# Substitutions in a minibinder against an Odoribacter phage integrase SAM-like domain protein

The target is a phage integrase SAM-like domain-containing protein from Odoribacter, possibly just one domain of it. The site combines helical surface with an adjoining loop, and a 91-residue minibinder meets it with two helices.

Target sequence: MNKEIMKSYYPYDLRVINPSTSSTIYRIKMFDTETYFLEDSWHREIEISYKDTNYKPVLYSLNQLDSYIKVKGGISINFLDIISKLLTDYFSLIQVDPGNKWIKEILFNYFQNKSTVPFTHKIMKAIYNLLYRFHFDLDHLIESGEAIDAITLRVNPYDFYPINW

Starting binder sequence: PSQELKDILKNLAGIIQKRRDAVASGGKEGAKHARKFLHGIKQSIREILEDFKDELSEENANLLSQILSEIEASGEATEAQKQTVRKIAAQ

Predicted starting complex, target first:
Amino acid sequence: MNKEIMKSYYPYDLRVINPSTSSTIYRIKMFDTETYFLEDSWHREIEISYKDTNYKPVLYSLNQLDSYIKVKGGISINFLDIISKLLTDYFSLIQVDPGNKWIKEILFNYFQNKSTVPFTHKIMKAIYNLLYRFHFDLDHLIESGEAIDAITLRVNPYDFYPINW
Amino acid sequence: PSQELKDILKNLAGIIQKRRDAVASGGKEGAKHARKFLHGIKQSIREILEDFKDELSEENANLLSQILSEIEASGEATEAQKQTVRKIAAQ
């Protein structure tokens, strides 16, 4: 797992699993020089090399921007609904149609092709922070096999919140 | 200039172009988008001048300030202003 990418998700209780060995769900507890410290819901720790390829973060594909996804504590959100509310307040004149089609097309094209967005850098920073907060894959980790798409799991790790975290 | 500032300036030039396209296309939806793009242009320049002051030369900061003032006075964004932003981004 890439340390600098994982740091962006760290404040938001990123779920990490090893799909080959167990159903145990971890979060990143700490970054060391060459290792992650991961912890489960019982505070049992494991130490994983940054070069390890068996432990993977669980993320949502950007194709899920207009879908209801589970976030911390099993709450369902639609990312585009959240963004359209924020942009409505910012522009005061923006109309958001059902399904947030205009915003989805803009963001999808930006992340795929670096195309022009009608947003300032402060708005884009806020959008990036929310994408990390809701565990969206911004670095093609699902495509490269370095992350697991949450929708492919029989039990979604974001459907539950450990009492002791 | 940092790659972050270059990307922001390229995006600003793109917003100017999108506004000009929206005005040219006309219609009710074009007018809505043109208003949003104009607001985005002015606010982007303000934020660049606020957050990237130390990365801009005095000359380039003055050019952006002048573009902002011109847009606030005219309510329009011109091809010349777009090209000025592109030149700053290319430095």

The binder's first helix lies along target Thr116, Val117, Pro118, His121 and Lys125. Its second helix shares part of that stretch and also reaches target Tyr90, Phe91, Trp102, Thr120 and Lys122. All structures and binding effects described here are computed, not measured.

## Round 1: Lys10→Arg and Phe37→Tyr

Binder Lys10, in the first helix, has no steady partner, while Phe37, in the second, rests on target Pro118. Together the substitutions are predicted to boost binding greatly over the starting design, and both are kept.

Arg10 also lacks a steady contact, but Tyr37 spans target Pro118 and Trp102. The added aromatic packing may explain the gain, though neither substitution is tested alone.

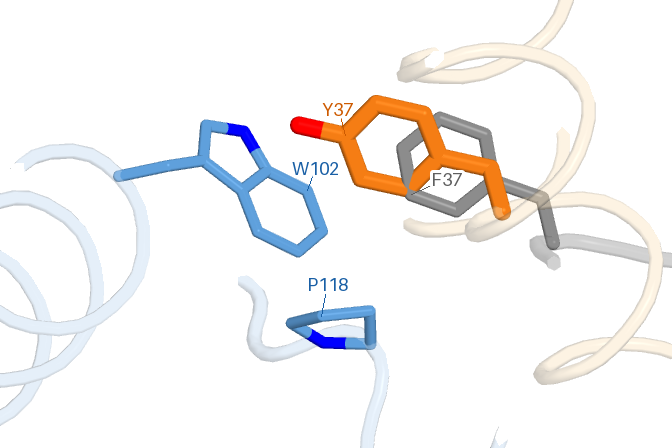
Phe37→Tyr beside target Trp102 and Pro118, with the old side chain gray, the new one orange and target residues blue. Here and below, any dashes link polar atoms that lie close in one sampled model; the text goes by what most predictions agree on, which may be fewer bonds.

## Round 2: His39→Asn

In the binder's second helix, His39 lies against target Tyr90 and Phe91 and hydrogen-bonds to the Tyr90 backbone. Compared with the best design so far, asparagine is predicted to diminish binding sharply and is dropped.

No reliable pose emerges. Asparagine can form hydrogen bonds, but probably lacks the reach and ring surface that suit this aromatic patch.

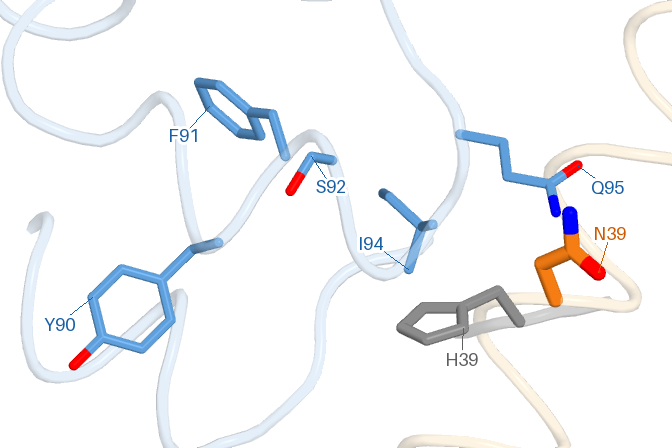
His39→Asn near target Tyr90, Phe91, Ser92, Ile94 and Gln95.

## Round 3: Gly14→Asp and His39→Val

Binder Gly14, in the first helix, grazes target Thr116, and His39 sits on target Tyr90 and Phe91. The pair is predicted to diminish binding greatly, so neither is kept.

The binder cannot be placed with confidence. Valine cannot make histidine's side-chain hydrogen bond, and aspartate may crowd the target loop; either could be responsible.

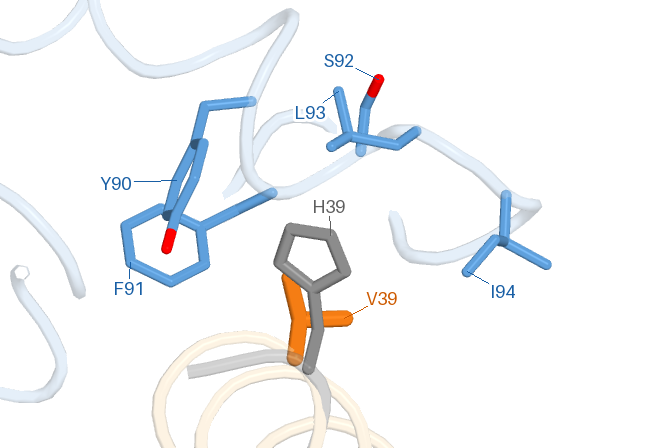
His39→Val near target Tyr90, Phe91, Ser92, Leu93 and Ile94.

## Round 4: Ile15→Thr and Glu47→Val

Ile15, in the binder's first helix, covers target Val117 and Pro118. Glu47, in the second, hydrogen-bonds to target Thr120 and touches Lys122. Replacing both is predicted to diminish binding steeply, and the variant is set aside.

Its pose is uncertain. Plausibly, threonine is too polar for a hydrophobic contact, or valine too short and nonpolar for a polar one.

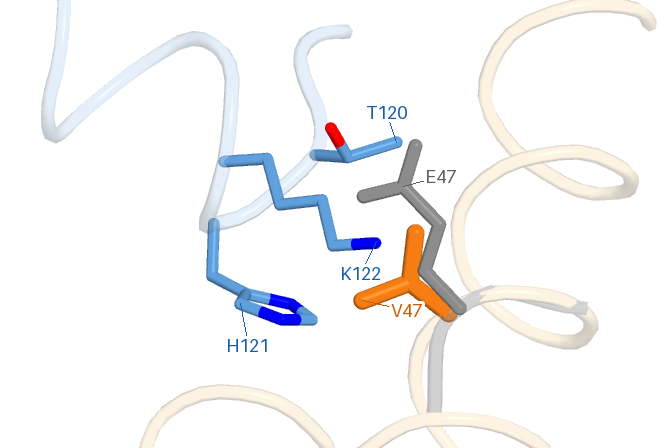
Glu47→Val, overlaid on the earlier design's pose, with target Thr120, His121 and Lys122.

## Round 5: Arg35→Phe

Binder Arg35, in the second helix, only brushes target Leu93. Phenylalanine is predicted to leave binding essentially unchanged, and the best design so far stands.

Phe35 finds no steady partner, and binder Tyr37 loses its packing against target Trp102. Position 35 seems too peripheral to matter much.

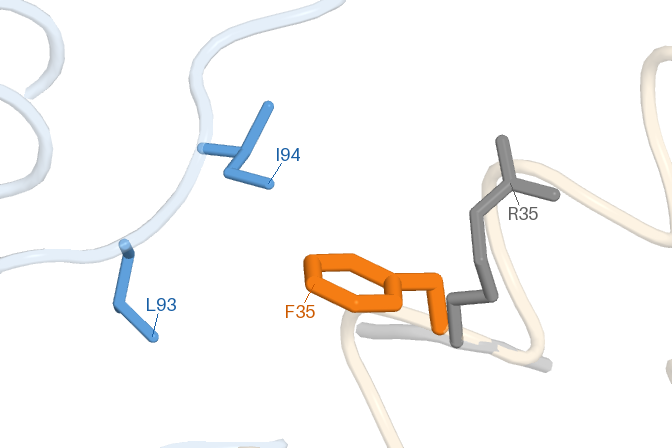
Arg35→Phe near target Leu93 and Ile94.

## Round 6: Gly14→Asn and Ile48→Tyr

Both binder residues make glancing contacts: Gly14 with target Thr116, and second-helix Ile48 with target His121. These substitutions are predicted to diminish binding heavily and are discarded.

No dependable complex is modelled. Both add bulk, so one or both positions may have little spare room.

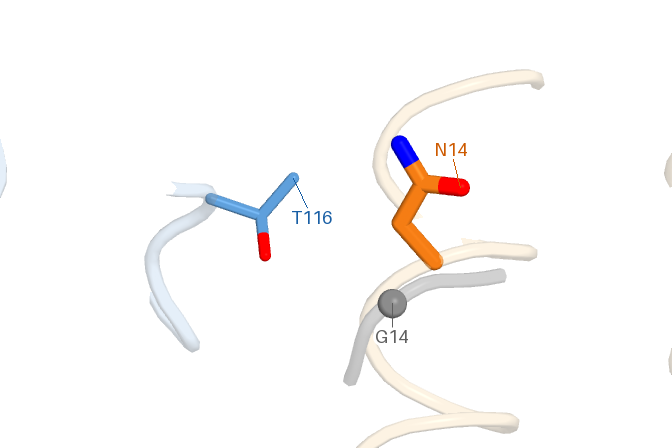
Gly14→Asn beside target Thr116.

## Round 7: Glu4→Asn and Gln43→His

Binder Glu4, in the first helix, forms a salt bridge with target Lys125, while Gln43, in the second, nestles against target Tyr90 and Thr120. The combination is predicted to diminish binding greatly and goes no further.

The pose is unresolved. Asparagine lacks the charge for the salt bridge, and a rigid histidine ring may fit less well than glutamine, but the effects cannot be separated.

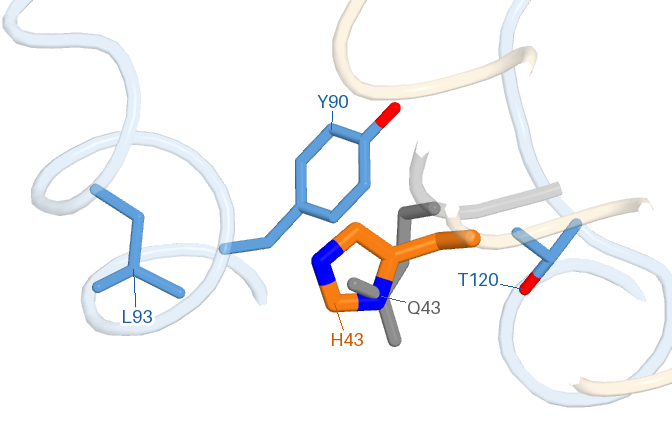
Gln43→His near target Tyr90, Leu93 and Thr120.

## Round 8: Gln43→Tyr

Binder Gln43, which meets target Tyr90 and Thr120, now changes alone. Tyrosine is predicted to diminish binding sharply, so glutamine stays.

There is no trustworthy pose to inspect, but the large ring may be too bulky for this space.

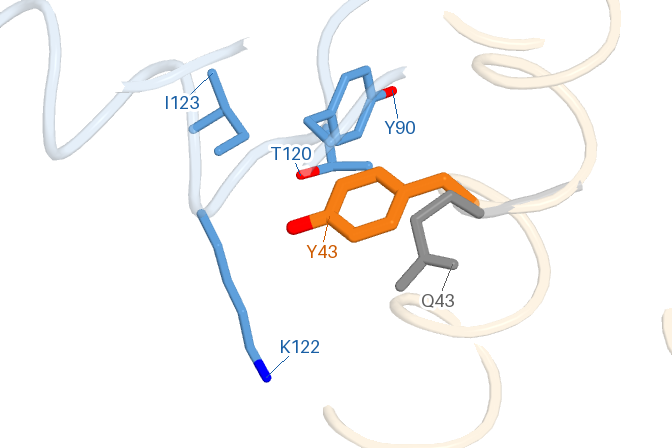
Gln43→Tyr, overlaid on the earlier design's pose, with target Tyr90, Thr120, Lys122 and Ile123.

## Round 9: Gln43→Ile and Phe52→Ile

Binder Gln43 contacts target Tyr90 and Thr120, and Phe52, farther along the same helix, leans on target His121. The two isoleucines are predicted to diminish binding by a wide margin and are rejected.

Placement is again unreliable. Losing the ring at 52 may hurt. Every variant at 43 also fares poorly, which hints that glutamine's slender, flexible, polar side chain suits it.

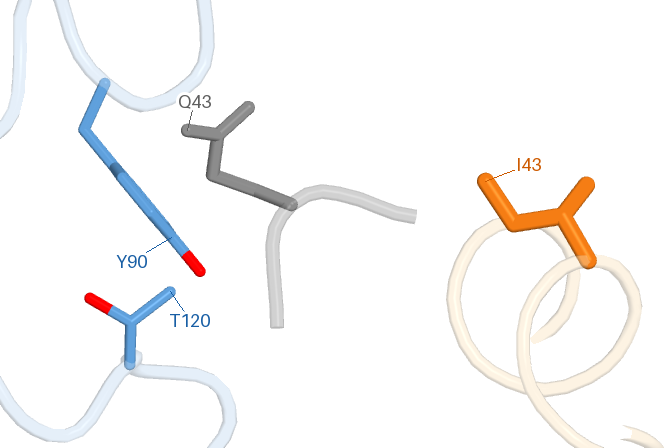
Gln43→Ile, overlaid on the earlier design's pose, with target Tyr90 and Thr120.

## Round 10: Ile8→Val

Ile8, in the binder's first helix, presses against target His121. Trimming it by one carbon is predicted to diminish binding greatly, and isoleucine is retained.

Val8 still touches target His121, so the contacts do not explain the loss. Looser packing or valine's weaker helix preference could contribute.

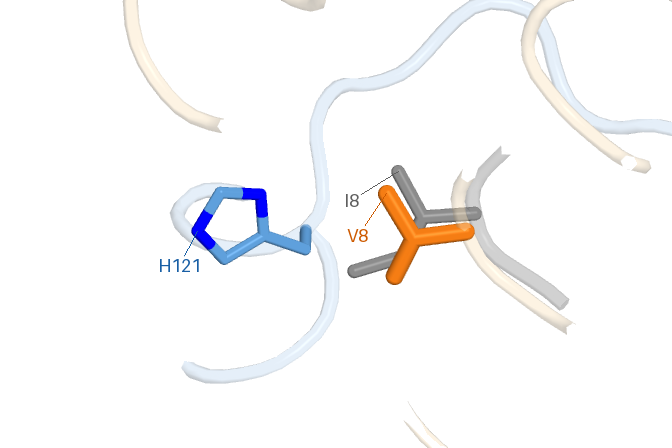
Ile8→Val beside target His121.

## Round 11: Lys18→Leu

Binder Lys18, in the first helix, lies against target Thr116. Leucine is predicted to boost binding and joins Arg10 and Tyr37 in the best design so far.

Leu18 keeps the same partner. A nonpolar side chain may suit threonine's methyl group while avoiding a partly buried charge.

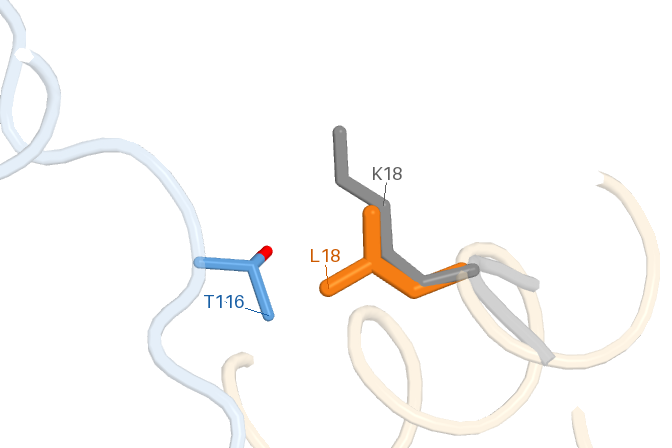
Lys18→Leu beside target Thr116.

## Round 12: Tyr37→Trp

Binder Tyr37 rests on target Trp102 and Pro118, and at this stage also hydrogen-bonds to Trp102. This substitution is predicted to diminish binding, so tyrosine remains.

Trp37 keeps both packing partners but loses the hydrogen bond, suggesting that the hydroxyl is worth more here than a larger ring.

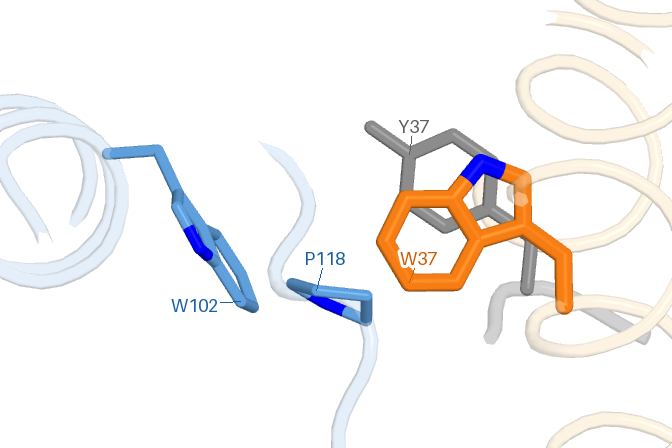
Tyr37→Trp beside target Trp102 and Pro118.

## Round 13: Glu47→Trp and Phe52→Trp

Binder Glu47 hydrogen-bonds to target Thr120 and the Lys122 backbone, while binder Phe52 touches target His121. Two tryptophans here are predicted to diminish binding severely, and neither is adopted.

The variant yields no convincing pose. Losing glutamate's hydrogen-bond acceptors, crowding the interface, or both could account for this.

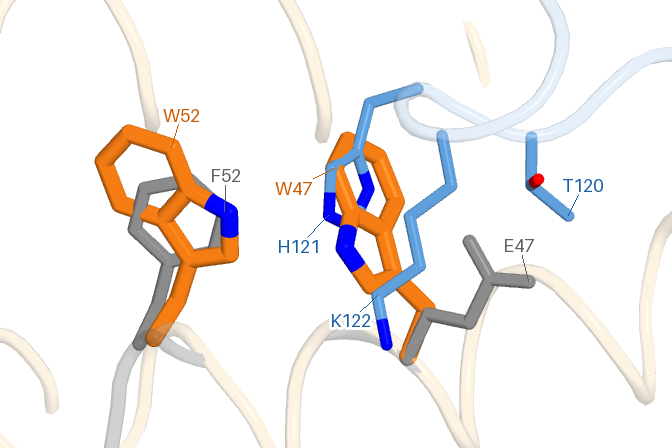
Glu47→Trp and Phe52→Trp, overlaid on the earlier design's pose, with target Thr120, His121 and Lys122.

## Round 14: Ser2→Arg and Gly40→Asp

Ser2, in the binder's N-terminal loop, has no lasting partner. Gly40, in its second helix, skims target Tyr90, Pro118 and Thr120. The pair is predicted to boost binding greatly, and both are carried forward.

The pose shifts. Binder Arg2 forms a salt bridge with target Asp139, lies against target Ile5, and hydrogen-bonds to target Ser8, Tyr132 and the backbone of target Glu4. Binder Asp40 only grazes target Thr120.

Elsewhere, the backbone of binder Gln3 hydrogen-bonds to target Asp139, and binder Glu4 meets target Tyr128 and pairs again with target Lys125. In exchange, binder Ile15 leaves target Pro118, binder Lys36 leaves target Trp102, and binder Glu47 loses its hydrogen bond to target Thr120. Arginine's reach, charge and hydrogen-bond donors offer a likely explanation, but Asp40 may help drive the shift, so the credit belongs to the pair.

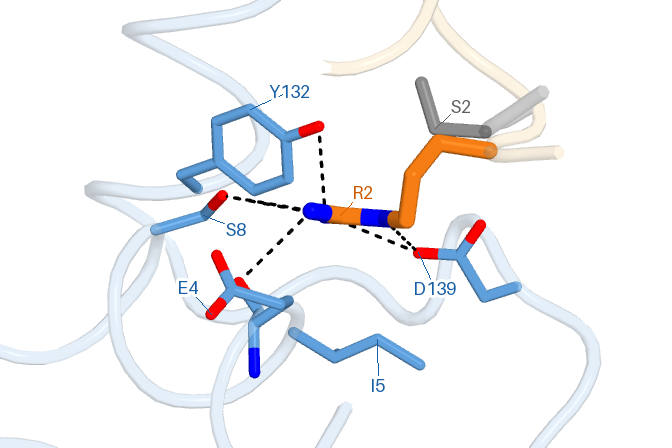
Ser2→Arg, with the old binder overlaid on the new pose, among target Glu4, Ile5, Ser8, Tyr132 and Asp139.

## Round 15: Leu18→Thr and Asp51→Tyr

Binder Leu18, in the first helix, now covers target Thr116 and Pro118, while Asp51, in the second, hydrogen-bonds to target His121. Changing both is predicted to diminish binding sharply, so neither substitution is kept.

The binder's placement is uncertain. Threonine may offer the target loop too little nonpolar surface, or tyrosine may be too large to keep aspartate's hydrogen bond.

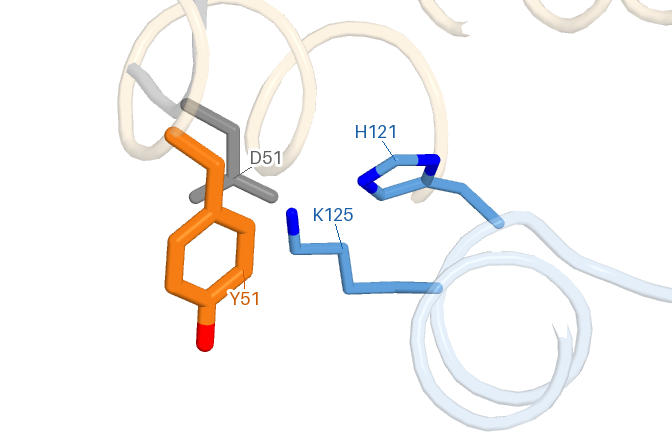
Asp51→Tyr near target His121 and Lys125.

## The resulting design

The best design overall comes from round 14 and carries Ser2→Arg, Lys10→Arg, Lys18→Leu, Phe37→Tyr and Gly40→Asp. Together these are predicted to boost binding greatly over the start, with a confidently modelled interface.

Final binder sequence: PRQELKDILRNLAGIIQLRRDAVASGGKEGAKHARKYLHDIKQSIREILEDFKDELSEENANLLSQILSEIEASGEATEAQKQTVRKIAAQ

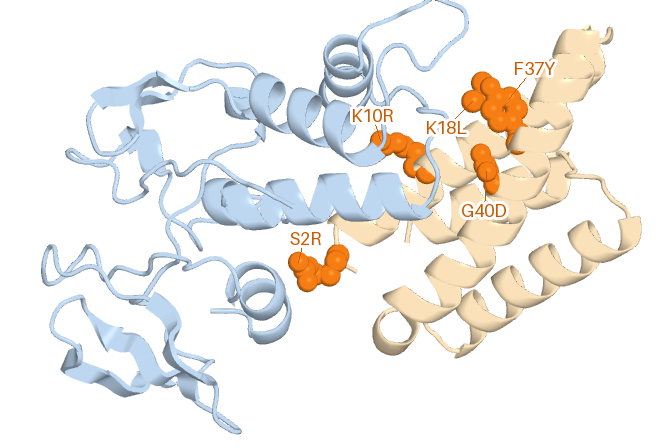
The whole final complex, with the target pale blue, the binder pale orange and side chains that differ from the start as orange spheres.

## What this target wants from a binder

The predictions favor an interface led by the binder's N-terminus and first helix. Its polar part sets binder Arg2 against target Asp139, binder Gln3 against target His140, and acidic binder residues 4 and 7 against target Lys125, Tyr128 and Tyr132. Along the target loop, binder Arg10 touches target Lys114, and binder Asn11 hydrogen-bonds to the backbone of target Val117. For nonpolar packing, the predictions favor isoleucine at binder position 8, against target His121, Met124 and Tyr128, and leucine at 18, against target Thr116 and Pro118.

On the second helix, binder Glu47, Ile48 and Asp51 gather around target His121, and binder Phe52 rests on target Lys125. Binder Tyr37, His39 and Gln43 are favored in the earlier pose, although they are not among the final pose's main contacts.

The predictions argue against valine at binder position 8, tryptophan at 37, and the tested replacements at 39 and 43. With less certainty, because these come only in pairs, they also disfavor enlarging Gly14, placing threonine at 15 or 18, removing the acids at 4, 47 or 51, and the tested replacements at 48 and 52.